# Mutating a nanobody against DNA repair protein RecN

Target, RecN from Bacillota (possibly a single domain): MIHDYEELEKHISKVSHFISKEQGKREKILEQIGEIEKSIIDIQNKIDLLEKVSILLQKTSEYARNQAKVQIESLVTNCLQYIFENNIEFEIEIEELYGKPNAEFYVTTKVDDTIIKTKPEQSRGGGVVDIISLALRIAFLQVHKPKIEGPLILDEPAKHVSEDYIFNVADFLKRTSEMFERQIIMVTHNNHLASIGTNAYRVTMKGTESHVEKITPD

Starting nanobody, numbered sequentially along its chain: QVQLQESGGGLEQPGGSLRLSCATSGVTGTITRMGWYRQAPGKQRELVATFRSLGYTKYADFVEGRFTISRDNAKNTVYLQMNGLRPEDTAVYYCHAQVRGPGDFFSDLYWGQGTQVTVSS

Here is the predicted structure of the unmutated complex.
């Protein structure tokens, strides 16, 4: 009786421990799924931006379309070369799809006298796509008629850009705001990007309450 | 002031050859693209051939290996060698350049006055 009871308690404890361990694994996997879902949303927003640029090019006259194409290619190429400090070229190819003009986007690099042309999403890492998306947003605001007013709002800009280039991104954002006389408002976890702001605020959690404190730049 | 001056157009027979040249002057920035466009009567201006900032060349599909773009950096001159000319090649040929000013993120586009190429039997 007592011996049989003790063996049952051992089995119950063993099963309980196994269940708790499996529940912990499940919670970890759910966290990973949530992170992937956020990443998918970020990529979808970047795809939406590229689609808006394509629609703009489809609606304009052929002459105006070619001028917009040149301006967008120029800005994006200059941004890529400024930030990554190498010879990268952004290209827009306009082709017919279902009887309508369609814009396709490419990145071209030169390696050992060979020209390599890829889609932006095929570049290694997300850093190139991040910069293309940023530059396209700026280009769209500058070439769109009627002029779009208001600040450029960025959510985690250059998230996938390596630490080797983040200072160049920071400098680019500051110069862009100054050159185009447009306020930039951004949310970032990167301290280098946060440090370039005219005004910077840190949001922290203390228990269940959010705290906002102004950070002195410099 | 950036200026582009074309020369070398004229009348030719099908299968003949012409060599267009374009001299540049007044560039105070970086030439990011340079080459040739053409415009037939009643049609939109279209790319023929261009040098790109990475140093490679791009040709329109209709060129089909018949035209060759080249340059002489010492003379700041770009050439278009046009062989195997066809009546469809009849157009005004424009030199163009894209120039990025110092400290600018946009390029300005410059055009020459154009040179007429006529191909008729």
């Amino acid at each position: 009786m007592i011996h049989d009871y003790e063996e049952l308690e051992k089995h119950i404890s063993k099963v309980s421990h196994f269940i708790s361990k499996e529940q912990g694994k499940r919670e970890k996997i759910l966290e990973q799924i949530g992170e992937i879902e956020k990443s998918i949303i970020d990529i979808q927003n970047k795809i939406d931006l590229l689609e808006k640029v394509s629609i703009l090019l489809q609606k304009t006259s052929e002459y105006a379309r070619n001028q917009a194409k040149v301006q967008i290619e120029s800005l994006v190429t200059n941004c890529l070369q400024y930030i990554f400090e190498n010879n990268i070229e952004f290209e827009i190819e306009i082709e017919e799809l279902y009887g309508k003009p369609n814009a396709e986007f490419y990145v071209t690099t030169k390696v050992d006298d060979t020209i390599i042309k890829t889609k932006p999403e095929q570049s290694r890492g997300g850093g190139v796509v991040d910069i293309i998306s940023l530059a396209l947003r700026i280009a769209f605001l500058q070439v769109h008629k009627p002029k779009i007013e208001g600040p450029l709002i960025l959510d985690e800009p250059a998230k996938h850009v390596s630490e080797d280039y983040i200072f160049n991104v920071a400098d680019f954002l500051k110069r862009t705001s100054e050159m185009f006389e447009r306020q930039i408002i951004m949310v970032t976890h990167n301290n280098h990007l946060a440090s370039i702001g005219t005004n910077a605020y840190r949001v922290t959690m203390k228990g269940t309450e959010s705290h906002v404190e102004k950070i002195t730049p410099d | 002031q950036v200026q582009l001056q074309e020369s070398g157009g004229g009348l030719e027979q099908p299968g003949g050859s012409l060599r267009l040249s374009c001299a540049t002057s007044g560039v105070t920035g970086t030439i990011t693209r340079m080459g040739w466009y053409r415009q037939a009567p009643g049609k939109q201006r279209e790319l023929v051939a261009t040098f790109r900032s990475l140093g490679y060349t791009k040709y329109a599909d209709f060129v089909e290996g018949r035209f060759t773009i080249s340059r002489d950096n010492a003379k700041n001159t770009v050439y278009l060698q046009m062989n195997g000319l066809r009546p469809e090649d009849t157009a005004v040929y424009y030199c163009h350049a894209q120039v990025r000013g110092p400290g600018d993120f946009f390029s300005d586009l410059y055009w020459g006055q154009g040179t007429q190429v006529t191909v008729s039997s």

All structures and binding outcomes here are computed predictions, with no affinity measurements behind them.

## CDR3 and the flanking loops

The first mutant was M34I/T57P/D104S. Nanobody M34 and T57 had no lasting contact with the target, while D104 grazed RecN N78 and M179. Predicted affinity was essentially unchanged, so the starting design remained the parent sequence. I34 and P57 made no stable contacts and S104 only brushed RecN M179, which may explain the tolerance.

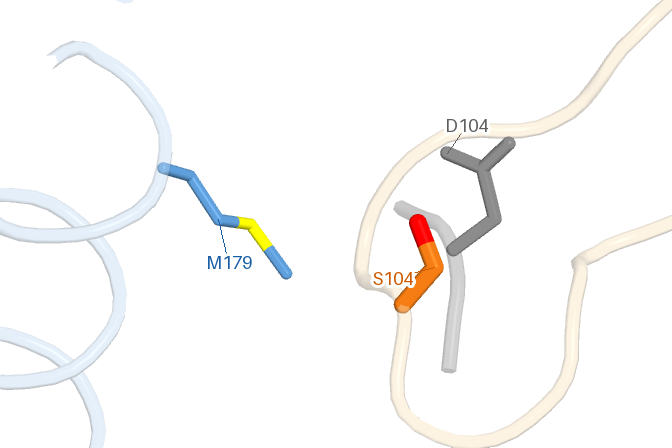
D104S beside RecN M179, with the old side chain in gray, the new one in orange and the target in blue. The close-ups each come from a single predicted structure, whose polar contacts are dashed; the text follows the consensus of the predictions, so the two can differ.

S107P replaced a CDR3 serine that hydrogen-bonded to RecN S74 through both backbone and side chain. The mutation was predicted to be severely damaging, and no reliable complex emerged. Proline lacks a hydroxyl and a backbone NH, so it probably broke those bonds, and it may also have distorted the loop.

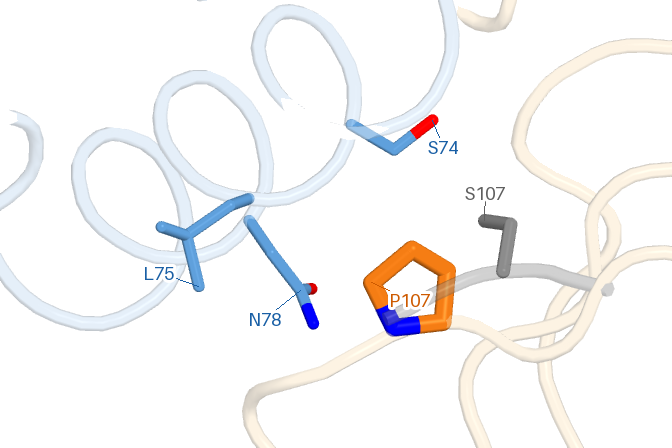
S107P with RecN S74, L75 and N78.

In CDR1, R33Y removed an arginine that formed salt bridges with RecN E73 and E89 but lay near the positive charge of RecN K69. It was predicted to be tolerated, and the parent sequence stayed the same. Y33 found no stable partner. Relief from repulsion, or new hydrogen bonds from nanobody S53 to RecN E89, may have offset the lost bridges.

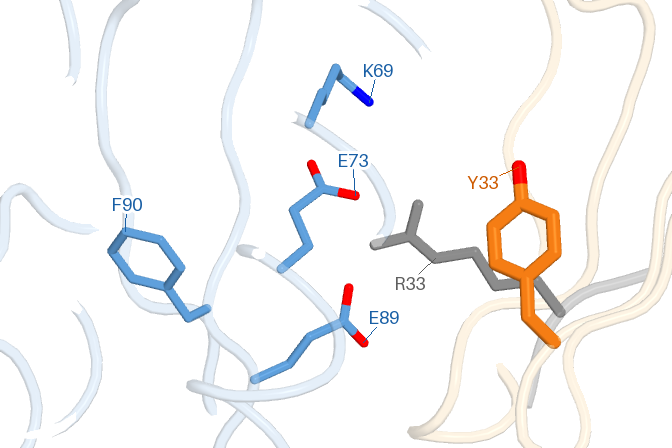
R33Y with RecN K69, E73, E89 and F90.

L109F enlarged a CDR3 leucine that had no consistent contact with the target. Predicted affinity increased, and this mutant became the parent sequence. F109 rested against RecN V70 and Q71, suggesting that the larger ring reached a helical surface that leucine covered poorly. Nanobody S53 also gained hydrogen bonds to RecN Q81 and E89.

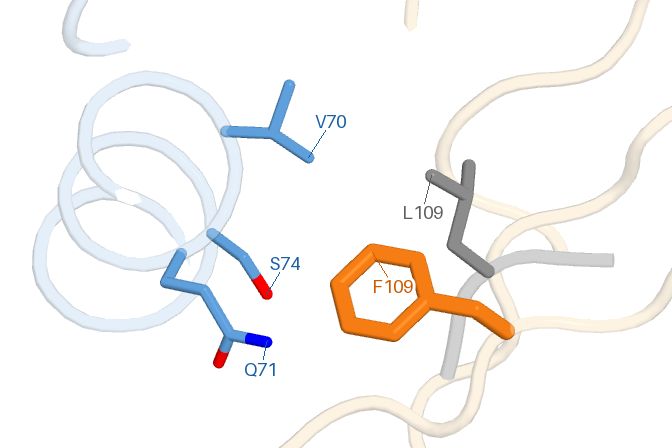
L109F with RecN V70, Q71 and S74.

## The target's acidic strand and adjacent helices

R52F/L54M/F109Y altered CDR2 and CDR3 together. Nanobody R52 had formed salt bridges with RecN E89 and E91, L54 had nestled against RecN N87, I88, E89, T108 and T109, and F109 had covered RecN V70 and Q71. The result was a large predicted loss, with no dependable binding mode. Removing a positive charge beside the acidic strand was a plausible cause, though the other mutations could have contributed.

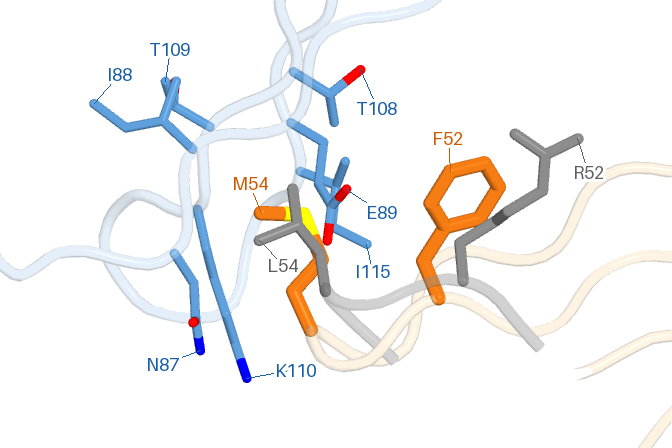
L54M and R52F with RecN N87, I88, E89, T108, T109, K110 and I115.

M34I/S107N/F109L changed the noncontacting M34, the serine now bonded to RecN S74 and N78, and the ring on RecN V70 and Q71. Predicted affinity decreased. N107 kept a hydrogen bond to RecN N78 but merely touched S74, and L109 reached only RecN V70. Both changes likely loosened the fit along this helix.

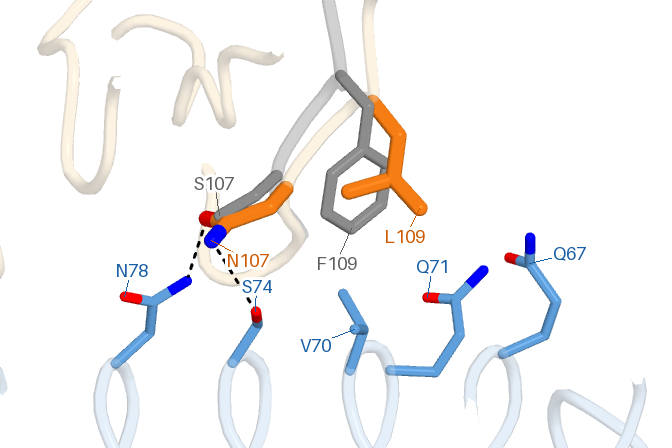
S107N and F109L with RecN Q67, V70, Q71, S74 and N78.

F106L/S107N/F109L combined the same two CDR3 mutations with one at F106, which had lain against RecN L75, M179 and F180. This too was predicted to be damaging. L106 retained RecN L75 and F180 but lost M179, while N107 and L109 behaved as before. The repeated loss pointed toward the shared S107N/F109L pair, leaving the effect of F106L unresolved.

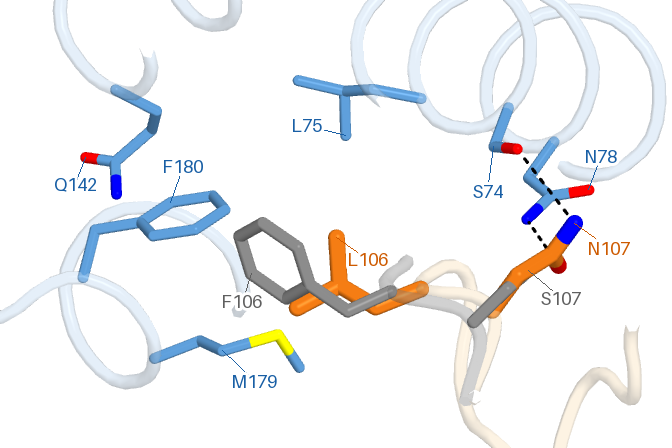
F106L and S107N with RecN S74, L75, N78, Q142, M179 and F180.

In M34I/R52K/R100L, two arginines changed alongside M34: R52, paired with RecN E89 and E91, and R100, hydrogen-bonded to RecN N78 and Q81. A predicted loss followed. K52 preserved both salt bridges, whereas L100 touched RecN N78 without hydrogen bonding. The missing polar contacts at position 100 offered the simplest explanation, although that mutation was not tested alone.

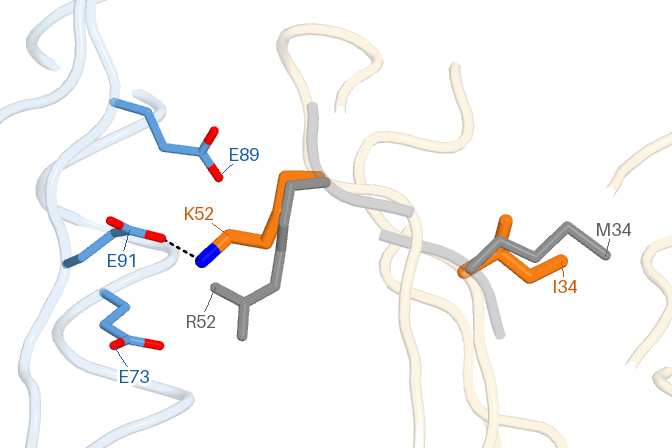
R52K and M34I with RecN E73, E89 and E91.

S53H/L54H/Y56N rebuilt the tip of CDR2. S53 had hydrogen-bonded to RecN Q81 and E89, L54 had sat among RecN N87 to E89, T108 and T109, and Y56 had bonded to RecN E91 while touching T108 and I115. Predicted affinity decreased sharply, and the nanobody could not be placed with confidence. The histidines may have fitted poorly where a small hydroxyl and an aliphatic side chain had been, but the individual effects could not be separated.

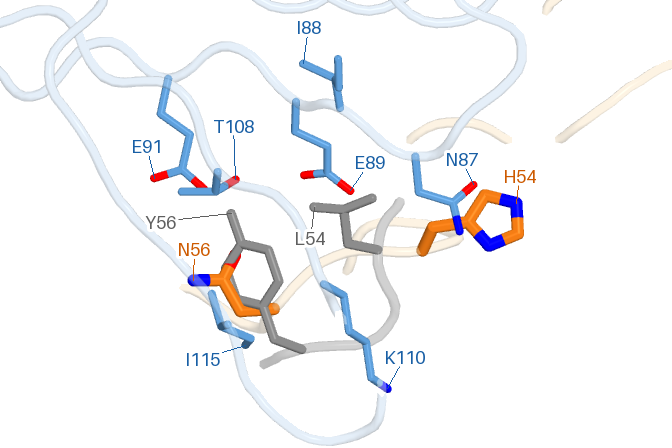
L54H and Y56N with RecN N87, I88, E89, E91, T108, K110 and I115.

R52W/R100S/F109R replaced the arginine facing RecN E89 and E91, the arginine bonded to RecN N78 and Q81, and the ring on RecN V70 and Q71. The combination was predicted to be highly damaging and gave no trustworthy complex. It probably disturbed several patches at once, removing a complementary charge, shortening a hydrogen-bond donor and putting a charge against a valine.

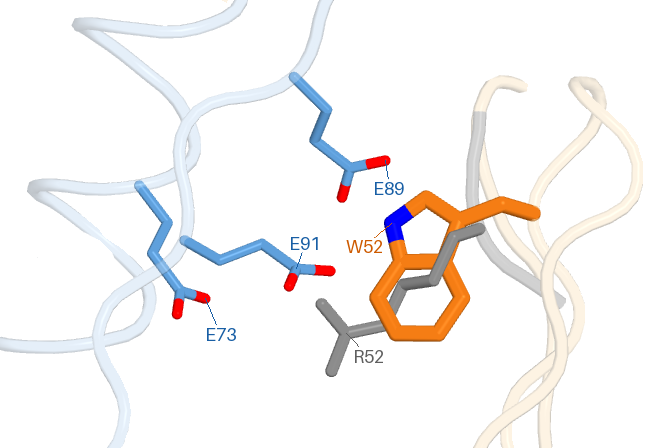
R52W overlaid on the parent's pose, with RecN E73, E89 and E91.

## The hydrophobic patch at the CDR3 tip

F105Q/F106L/F109L exchanged the phenylalanines of CDR3. F105 had packed among RecN Y82, F172, R175, T176 and M179, with its backbone bonded to RecN N78. F106 had contacted RecN L75, M179 and F180, and F109 had met RecN V70 and Q71. The predicted loss was large, leaving no convincing bound arrangement. Both leucines had appeared in a milder loss, so a polar glutamine in the largely hydrophobic site of F105 was the main suspect.

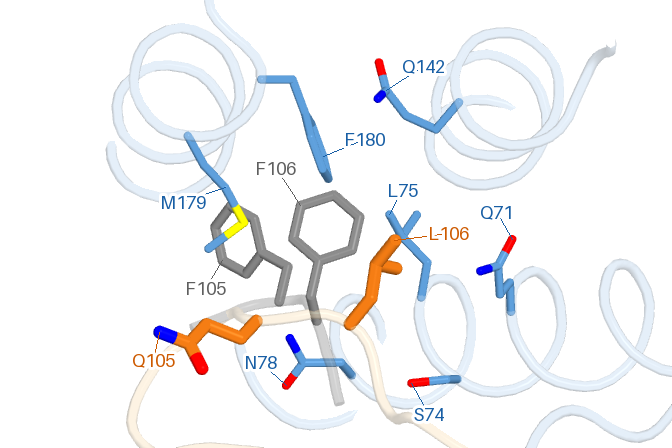
F105Q and F106L with RecN Q71, S74, L75, N78, Q142, M179 and F180.

R52K/Q98E/F106L changed the arginine bridging RecN E89 and E91, a glutamine that skimmed RecN V70 and S74, and the ring on RecN L75, M179 and F180. It was predicted to be advantageous, and all three mutations joined L109F in the parent sequence. E98 hydrogen-bonded to RecN S74, K52 bridged only to RecN E89, and L106 leaned on RecN M179. Since the other two mutations had each appeared in a losing mutant, the new bond from E98 was a likely but unproven source of the gain.

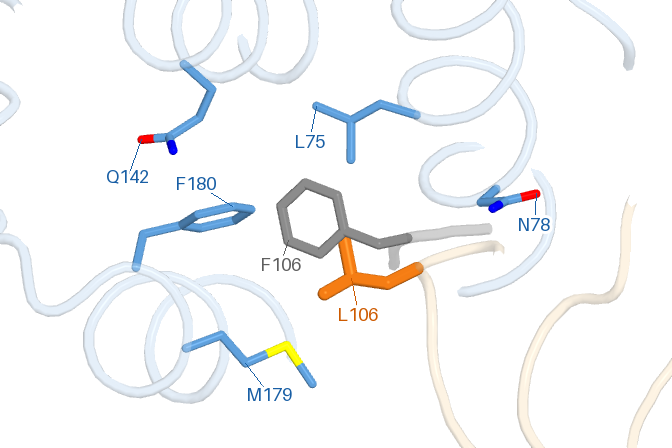
F106L with RecN L75, N78, Q142, M179 and F180.

## CDR2 between helix and strand, and the CDR3 rim

K52R/S53N/T57P replaced the lysine paired with RecN E89, the serine bonded to RecN Q81, and a threonine with no stable target contact. It brought a predicted gain and became the parent sequence. The restored arginine now formed a salt bridge with RecN E73, touched E89, and hydrogen-bonded to RecN T77 and the backbone of F90. N53 bonded through its backbone to RecN E89, while P57 still had no partner. Arginine's branched tip may have helped by linking helix and strand.

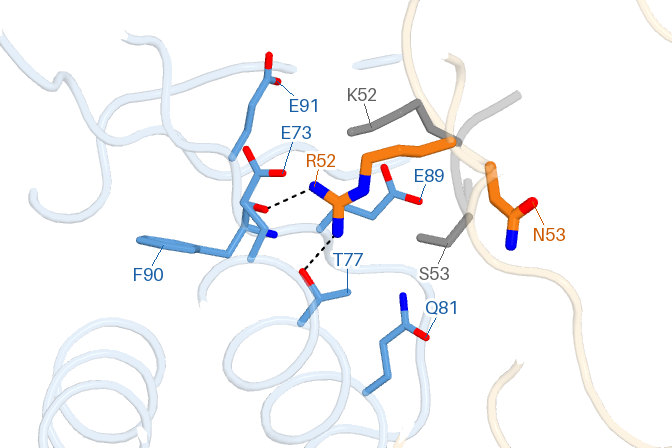
K52R and S53N with RecN E73, T77, Q81, E89, F90 and E91.

N53S/D104S/F109L altered the asparagine bonded to RecN E89, an aspartate that by now formed a salt bridge with RecN R175, and the ring on RecN V70 and Q71. Predicted affinity decreased. S53 kept the backbone bond, but S104 scarcely reached RecN R175 and L109 lost its hold on the helix. Framework contacts from Y37 to RecN N66 and Q67, and from R45 to RecN Y63, also disappeared. Losing the ring likely mattered, and D104S, tolerated earlier, may have cost more once there was a salt bridge to break.

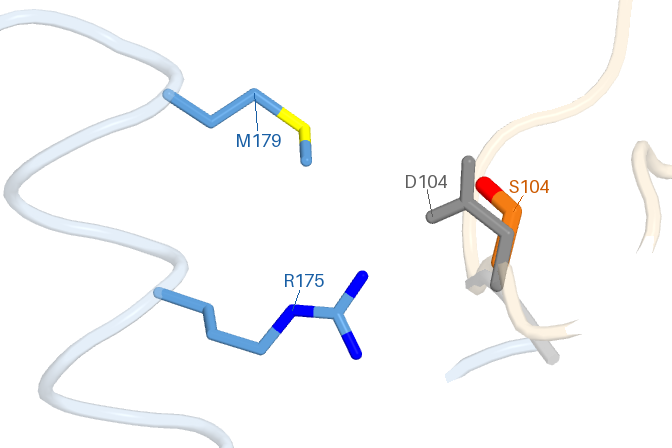
D104S with RecN R175 and M179.

R52I changed only the arginine that engaged RecN E73, T77, E89 and F90. Predicted affinity fell steeply. I52 made just a glancing contact with RecN E89, and neighboring N53 lost its backbone bond to that residue. A short, nonpolar side chain evidently could not sustain this polar network.

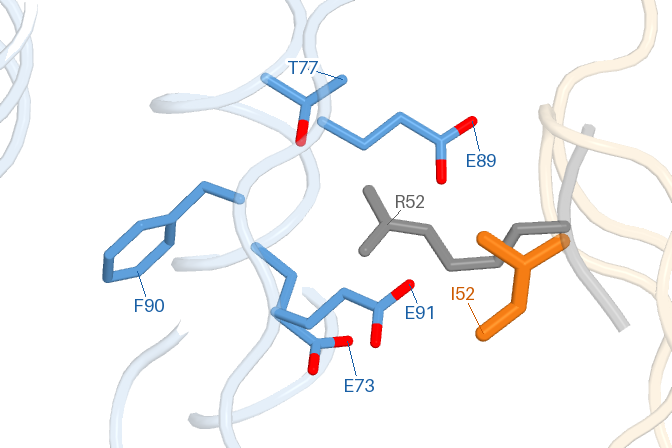
R52I with RecN E73, T77, E89, F90 and E91.

## The interface as a whole

The best design carried S53N/T57P/Q98E/F106L/L109F. It showed a large predicted gain over the starting nanobody, with a confidently modelled interface.

Final nanobody: QVQLQESGGGLEQPGGSLRLSCATSGVTGTITRMGWYRQAPGKQRELVATFRNLGYPKYADFVEGRFTISRDNAKNTVYLQMNGLRPEDTAVYYCHAEVRGPGDFLSDFYWGQGTQVTVSS

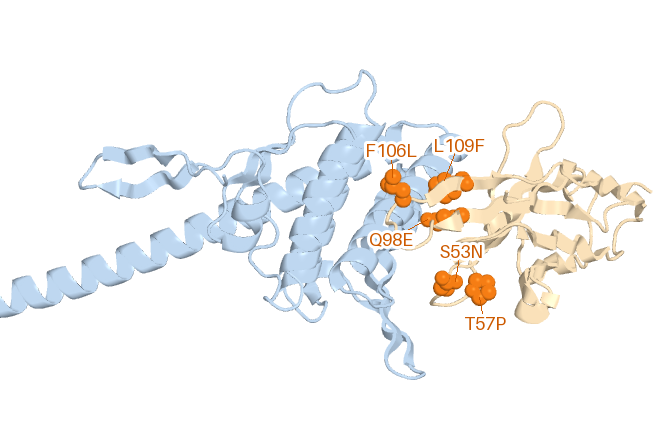
The final complex, with RecN in pale blue, the nanobody in pale orange and the side chains that differ from the start as orange spheres.

In CDR2, the predictions favored a long, positively charged side chain at position 52 facing the target's glutamates, with arginine in the best design. They also favored keeping L54 against the target's strands, although it was only changed alongside other residues.

Along the RecN helix from V70 to Q81, they favored phenylalanine at nanobody position 109 and the hydrogen-bonding side chains E98, R100 and S107. At the CDR3 tip, the preferred pattern was an aromatic F105 and a hydrophobic residue at 106 near RecN M179, where leucine sufficed, with acidic D104 beside RecN R175. Nanobody positions 33 and 57 appeared more permissive.

The clearest things to avoid were a nonpolar residue at 52, proline at 107 and a return to leucine at 109. Combined mutants argued, less directly, against a polar residue at 105, removing arginine at 100, or rebuilding the CDR2 tip all at once.